# Design review: a minibinder for an Aliikangiella acyl-CoA thioesterase

An isoleucine on an accessible strand edge marks this site on the Aliikangiella acyl-CoA thioesterase, offering both a backbone to pair with and a hydrophobic side chain to cover. The structures and binding changes described here are a computational model's predictions, and none has been observed.

Target sequence: MDAFNHINNTVYFRYFENARIEYFERTNINALMQKTKIGPILGETECKYLAPLTYPDKITVGAKVTEIKEKRFSQHYEVFSHKMNKVVAKGRGEIVYFNYADAQTCRIPDEILAAIDRLENQVAGER

Starting binder: MTREEAAEEMYEESKKYGVNLTREEVENYLDAVEKSGEKYPTIAMALLDEDGEEVPAYIIKQYR

Modelled complex:
């Protein structure tokens, strides 16, 4: 490669993490973890690179839940470049619910399921 | 929340954490979201400036 002026591909996972953490805050996942030691662990993650990011830029990273099972849920992420005015990367994370006190997977608490449902049904004009 | 409320929140959050999106940049993002049909109830933002490889990690402290 002759010239590179793009962001290291591994930093996209940090961008996904930031959006994931904001999601966890808005659904009280982190608060419940502190009280109960029941909370999420990242089981796997992946990134699809659609166009290279370059600096300077401003980016927005979105997170949403796409699938919910008894003990896990899937999130999808998108990185939008404001300079390029388009999505430049997509990601996925598999979030496994875990009881850290006994080191075992566990079901997602009902209050977390409800919080996720409320947030995902939050659309322009719905709340 | 309405689109107008989402745009205002996104604009204000961007200023709070130093990303400083313009209102046009916010509207362009929301237009892209509407066109795609993919709704993301949470977002995070970052500034990738000329010191970029080191600064994006710090700017990601946009939440509390």
């Amino acid at each position: 490669m002759d010239a590179f002026n793009h962001i290291n591909n591994t930093v996209y996972f940090r961008y996904f993490e930031n959006a994931r953490i904001e999601y966890f805050e808005r659904t009280n996942i982190n608060a419940l973890m502190q009280k109960t030691k029941i909370g999420p662990i990242l089981g796997e993650t992946e990134c699809k690179y659609l166009a290279p990011l370059t600096y300077p830029d401003k980016i927005t990273v979105g997170a949403k839940v796409t699938e919910i099972k008894e003990k896990r849920f899937s999130q999808h992420y998108e990185v939008f470049s404001h300079k390029m005015n388009k999505v430049v990367a997509k990601g996925r994370g598999e979030i496994v619910y875990f009881n850290y006190a006994d080191a075992q997977t566990c079901r997602i608490p009902d209050e977390i399921l409800a919080a996720i449902d409320r947030l995902e049904n939050q659309v322009a004009g719905e709340r | 929340m309405t689109r107008e409320e989402a745009a205002e929140e996104m604009y204000e959050e961007s200023k709070k954490y130093g990303v400083n999106l313009t209102r046009e940049e916010v509207e362009n993002y929301l237009d892209a979201v509407e066109k795609s049909g993919e709704k993301y109830p949470t977002i995070a933002m970052a500034l990738l400036d000329e010191d970029g490889e080191e600064v994006p990690a710090y700017i990601i402290k946009q939440y509390r």

The 64-residue binder pairs its strand with the target's backbone at Asp57, Ile59, Val61 and Ala63. Its helices lean on target Lys58, Thr60, Phe80 and His82. Each round alters the baseline, meaning the best design so far, and changes carry forward only where stated.

## Round 1: Glu38Asp and Glu50Ser

Binder Glu38 forms a salt bridge with target Lys64, while binder Glu50 grazes target Tyr55. The prediction for the pair: a worse binder. The pose shifts and Asp38 holds no steady contact, perhaps because it is too short for the bridge. Ser50 still grazes Tyr55, and the effects cannot be separated.

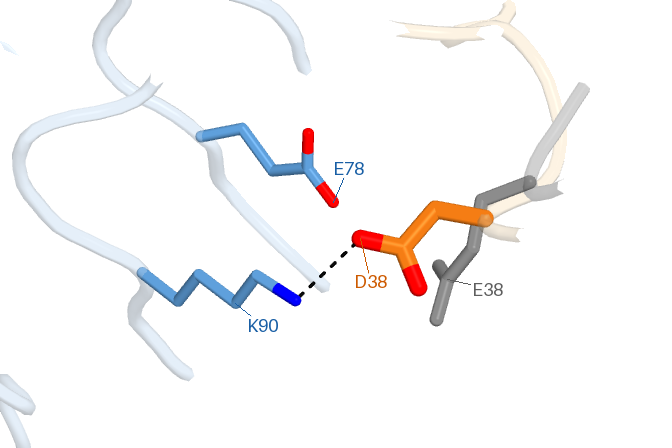
Glu38Asp near target Glu78 and Lys90, with the old binder laid onto the new pose; the old side chain is gray, the new one orange and the target blue. In every panel, a dashed line is a polar contact in that particular model; only those that persist from model to model count as bonds in the text.

## Round 2: Arg3Trp and Leu48Phe

Binder Arg3 has no steady partner, and Leu48 nestles against target Ile7, Leu53, Asp57 and Ile59. The changes seem to diminish predicted affinity. Trp3 reaches the target's tail, while Phe48 gains target Tyr15 but leaves Leu53. The ring may fit poorly, though either change could be responsible.

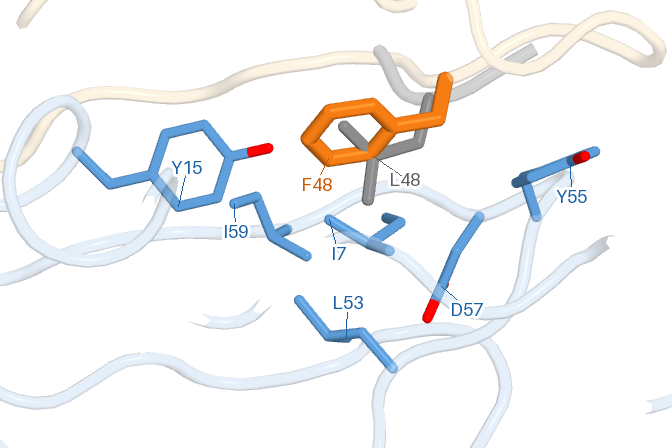
Leu48Phe among target Ile7, Tyr15, Leu53, Tyr55, Asp57 and Ile59.

## Round 3: Asp49Asn

Binder Asp49 only brushes target Tyr55 and Pro56. There is reason to expect that the amide makes binding neither stronger nor weaker. Asn49 remains at the margin by Tyr55, where the charge probably matters little.

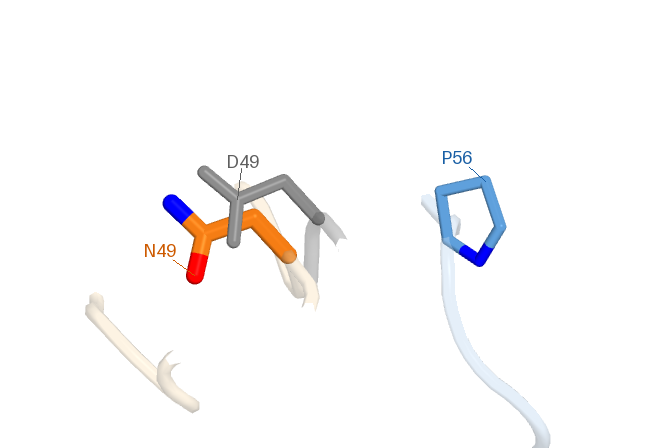
Asp49Asn beside target Pro56.

## Round 4: Glu38Ala and Ile43Asn

Binder Glu38 bridges to target Lys64, and Ile43 rests on target Thr60 and Val61. The predicted consequence for complex formation is a large loss. The model cannot place this variant reliably, so its contacts are unknown. Removing a charge pair while making a hydrophobic strand position polar may undermine docking.

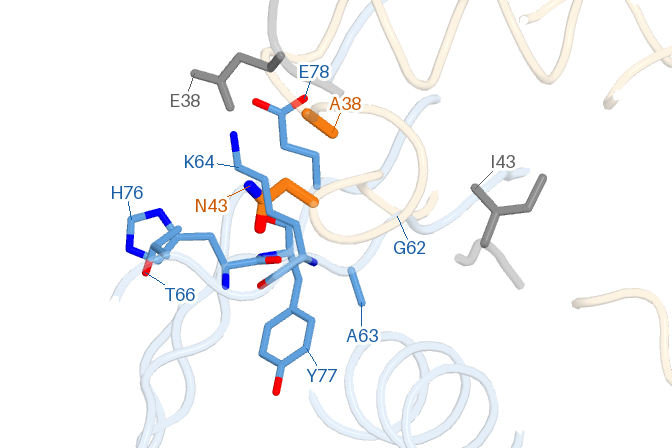
Ile43Asn and Glu38Ala laid onto the earlier pose, near target Gly62 to Lys64, Thr66 and His76 to Glu78.

## Round 5: Tyr40Ala

Binder Tyr40 lies across target Gly62, Ala63, Lys64 and Tyr77 and hydrogen-bonds to Glu78. The computed result is a worse binder. Ala40 scarcely reaches Lys64, the pose shifts, and binder Glu38 loses its bridge. The ring probably anchors this loop.

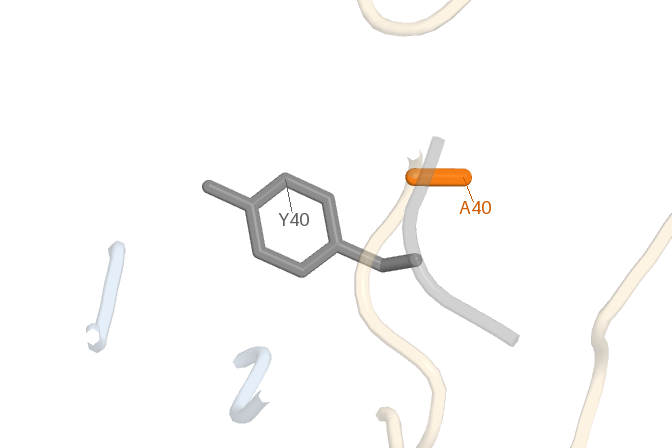
Tyr40Ala, with the old binder laid onto the new pose and no target residue close enough to draw.

## Round 6: Pro41Ser and Leu48Ile

Binder Pro41 contacts target Tyr23, Lys64, Leu119 and Glu120, while Leu48 occupies the patch around target Ile7, Leu53 and Ile59. These changes seem to leave predicted affinity intact. Ser41 hydrogen-bonds to target Ala63 and Glu120, and Ile48 sits against target Tyr55 and Ile59. New polar bonds may offset lost packing.

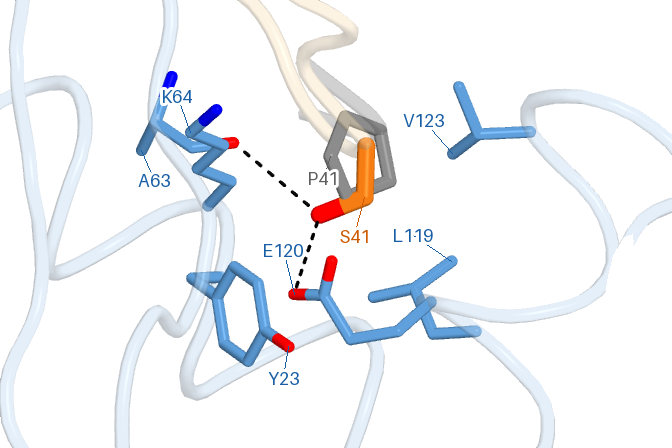
Pro41Ser among target Tyr23, Ala63, Lys64, Leu119, Glu120 and Val123.

## Round 7: Thr42Leu

Binder Thr42 touches target Glu22, Tyr23 and Arg26 and hydrogen-bonds to the Ala63 backbone. We can expect leucine to make binding stronger. Leu42 keeps the backbone pairing and reaches target Ala19, so better hydrophobic filling plausibly outweighs the lost hydroxyl. Binder Glu53 also gains a bridge to target Arg14. Thr42Leu enters the baseline.

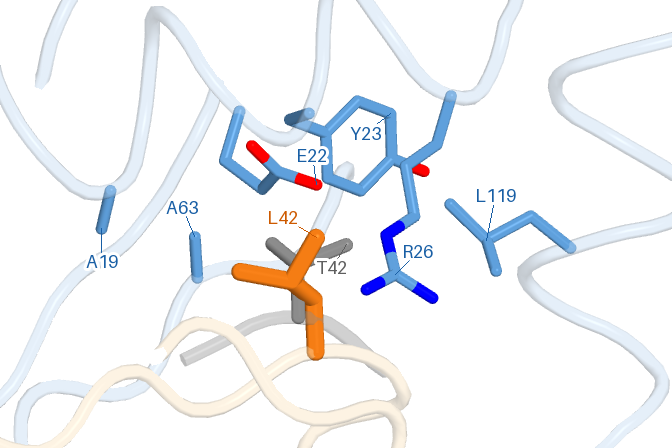
Thr42Leu among target Ala19, Glu22, Tyr23, Arg26, Ala63 and Leu119.

## Round 8: Tyr40Asn

Binder Tyr40 still covers target Gly62 to Lys64 and bonds to Glu78. For complex formation, the model predicts a loss. Asn40 finds no lasting partner, suggesting that a small polar group cannot replace the ring's reach and surface.

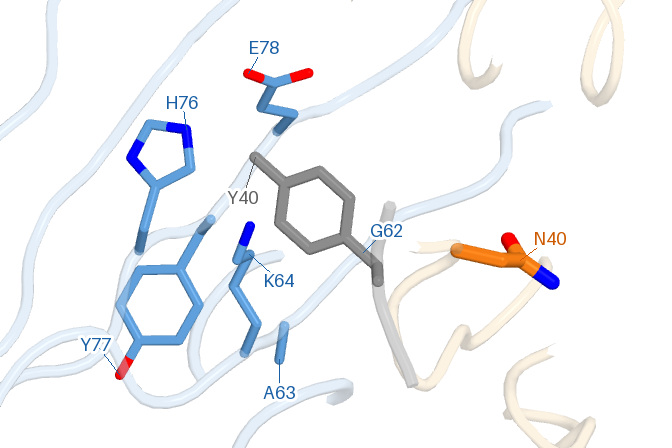
Tyr40Asn by target Gly62 to Lys64 and His76 to Glu78.

## Round 9: Leu42Thr and Ala46Leu

Binder Leu42 sits against target Ala19, Glu22 and Tyr23, while Ala46 touches and pairs with target Ile59. The prediction: a better binder. The pose shifts, Thr42 gives up Ala19, and Leu46 extends to target Tyr15 and Asn18. Both changes enter the baseline. It now differs from the start only by Ala46Leu, which therefore earns the gain over the start, probably by filling space that alanine leaves empty.

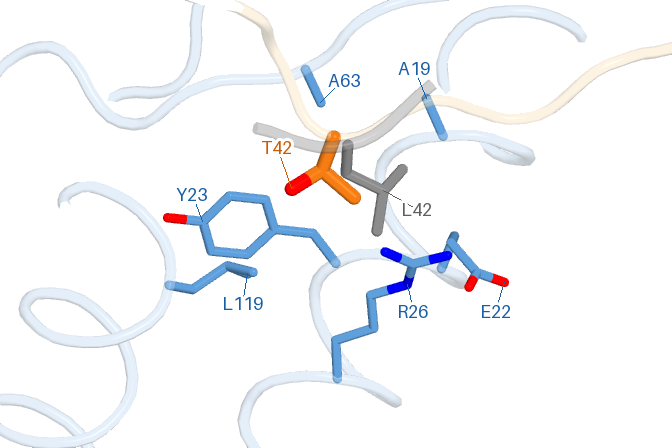
Leu42Thr among target Ala19, Glu22, Tyr23, Arg26, Ala63 and Leu119.

## Round 10: Leu46Phe and Leu48Met

Binder Leu46 and Leu48 share target Tyr15 and Ile59, and also touch Asn18 and Tyr55 respectively. The pair appears to lower computed affinity. Phe46 trades Asn18 for target Val61, and Met48 spreads to target Ile7, Leu53 and Thr54. The wider contact does not explain the decline, though crowding is possible.

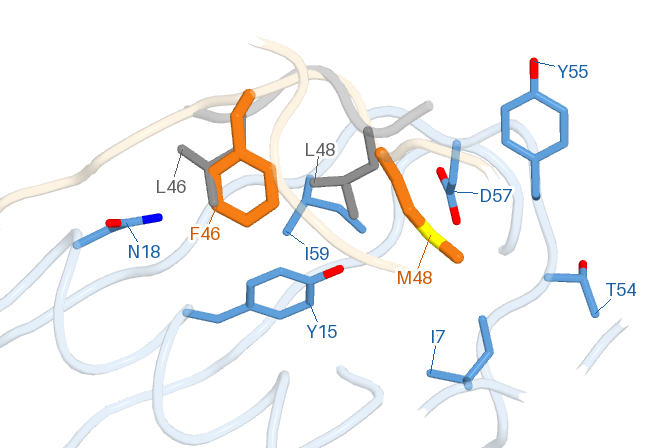
Leu48Met and Leu46Phe by target Ile7, Tyr15, Asn18, Thr54, Tyr55, Asp57 and Ile59.

## Round 11: Glu25Asp and Tyr40Gln

Binder Glu25 bridges to target Lys58 and touches His82. Binder Tyr40 has no steady contact in this baseline's model. Binding is expected to be weaker with these changes. Asp25 keeps His82 but loses the bridge, and Gln40 finds no partner. The shorter acid may contribute, although replacing Tyr40 alone is unfavorable in earlier rounds.

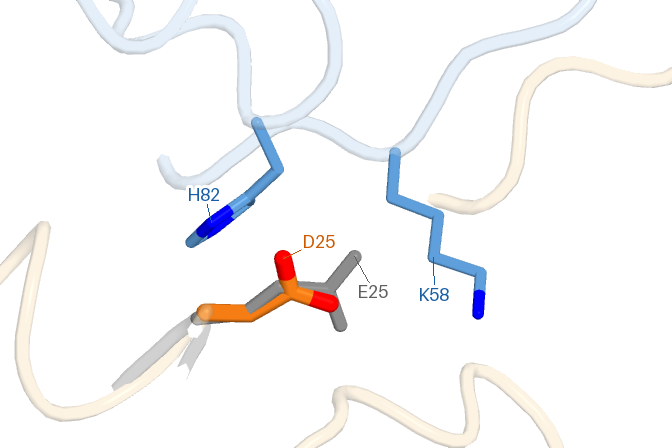
Glu25Asp beside target Lys58 and His82.

## Round 12: Glu38Arg and Glu50Tyr

Binder Glu38 pairs with target Lys64, and Glu50 skims target Tyr55 and Pro56. The modelled consequence for the complex is a large loss. Arg38 bridges to target Glu78 instead, and Tyr50 rests on Pro56. The pose moves and the binder loses its bridge to target Arg14, so the new contacts may come at the expense of overall fit.

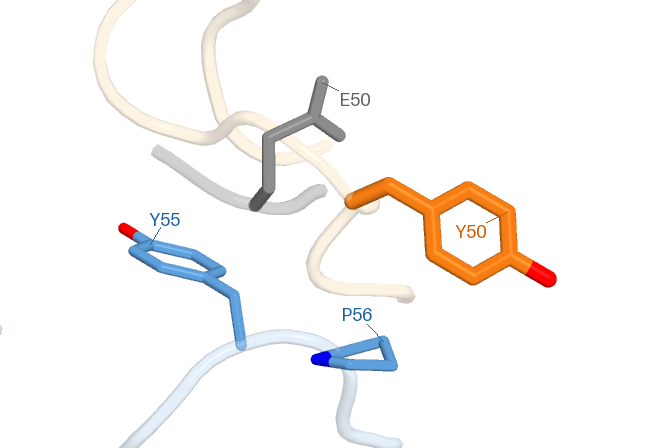
Glu50Tyr beside target Tyr55 and Pro56.

## Round 13: Lys39Arg

Binder Lys39 lightly touches target Glu120. The prediction for arginine: essentially no change in binding. Arg39 bridges to Glu120 and adds hydrogen bonds, but it also approaches the positive target Lys64, which may cancel the benefit.

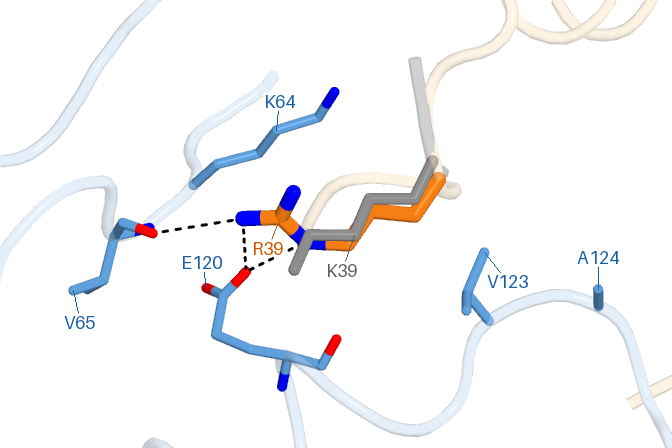
Lys39Arg by target Lys64, Val65, Glu120, Val123 and Ala124.

## Round 14: Tyr17Arg and Met45Pro

Binder Tyr17 makes no steady contact, and Met45 lies on target Thr60. Together the changes seem to enhance predicted affinity. Arg17 bridges to target Glu22, although binder Glu13 also comes near that acid. Pro45 only grazes target Ile59 and Thr60. The bridge or a stiffer strand could explain the gain, and neither change is tested alone. Both enter the baseline.

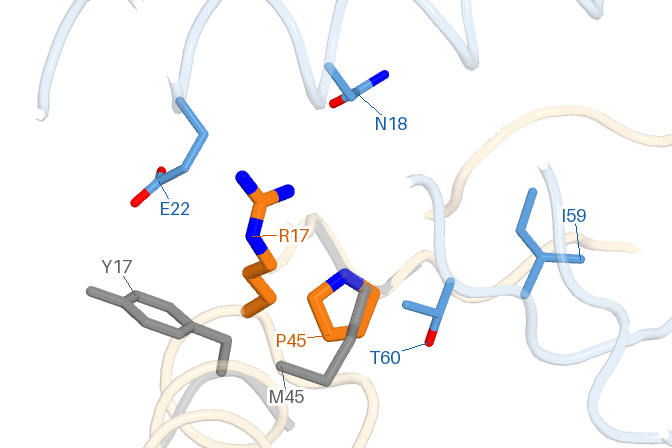
Met45Pro and Tyr17Arg near target Asn18, Glu22, Ile59 and Thr60.

## Round 15: Leu21Phe

Binder Leu21 tucks against target Lys58 and His82. There is reason to expect that phenylalanine makes binding much weaker. Phe21 keeps the same partners, so the contacts leave the drop unexplained. The ring may be too bulky for this spot.

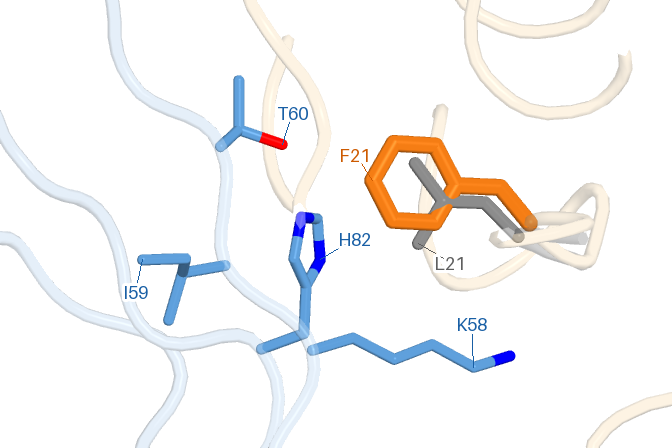
Leu21Phe by target Lys58, Ile59, Thr60 and His82.

## Round 16: Tyr40Arg and Glu50Lys

In this baseline, binder Tyr40 again covers target Gly62 to Lys64 and bonds to Glu78, while Glu50 skirts target Tyr55 and Pro56. The predicted effect on complex formation is a large loss. The pose shifts, Arg40 only brushes target Lys64 and Glu126, and Lys50 grazes target Asp57. Losing the ring probably contributes, but Lys50 may share the cost.

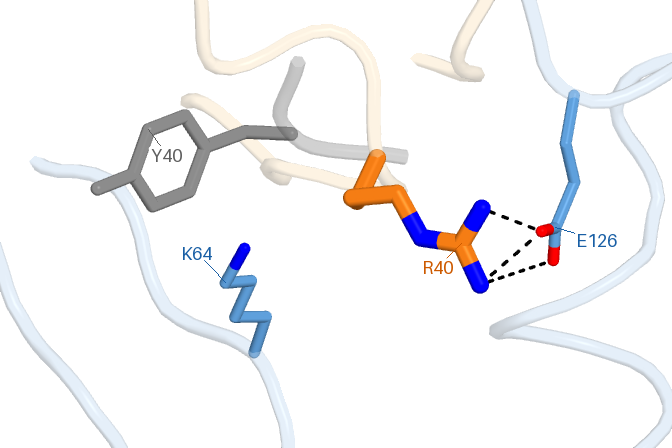
Tyr40Arg near target Lys64 and Glu126, with the old binder laid onto the new pose.

## What this target wants

The best design comes from round 14 and carries Tyr17Arg, Met45Pro and Ala46Leu. It is predicted to bind far better than the start, with a confidently modelled interface.

Final binder: MTREEAAEEMYEESKKRGVNLTREEVENYLDAVEKSGEKYPTIAPLLLDEDGEEVPAYIIKQYR

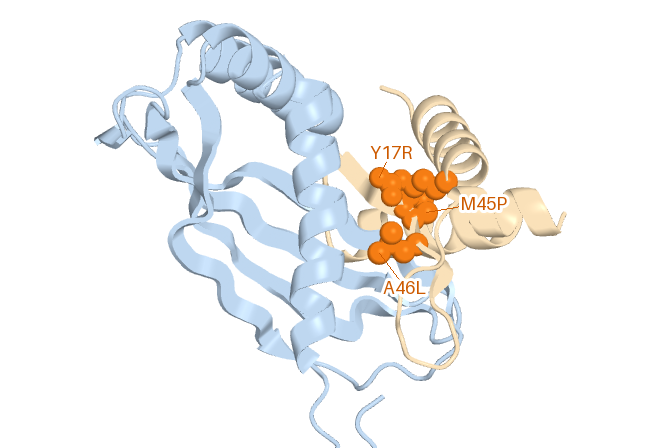
The final complex, with the target pale blue, the binder pale orange and side chains that differ from the start as orange spheres.

The predictions favor a binder strand paired along target Asp57 to Ala63 and lined with medium-sized hydrophobic side chains. Binder Leu46, against target Tyr15 and Ile59, is the best-supported gain, with Leu48 and Ile43 worth keeping nearby. Position 42 accepts threonine and prefers leucine alongside Ala46, but Leu42 with Leu46 remains untested.

Away from the strand, the predictions favor binder Tyr40 by target Lys64 and Glu78, and Leu21 by target Lys58 and His82. They also support binder Glu25 and Glu38 facing target Lys58 and Lys64, and Arg17 facing target Glu22 alongside Pro45, though all this evidence comes from paired changes.

Binder positions 39, 41 and 49 look tolerant of the changes tried. The predictions argue against replacing Tyr40 or putting phenylalanine at 21. More tentatively, they discourage rings at 46 or 48, a polar residue at 43, and shortening, removing or reversing the acids that face the target's lysines.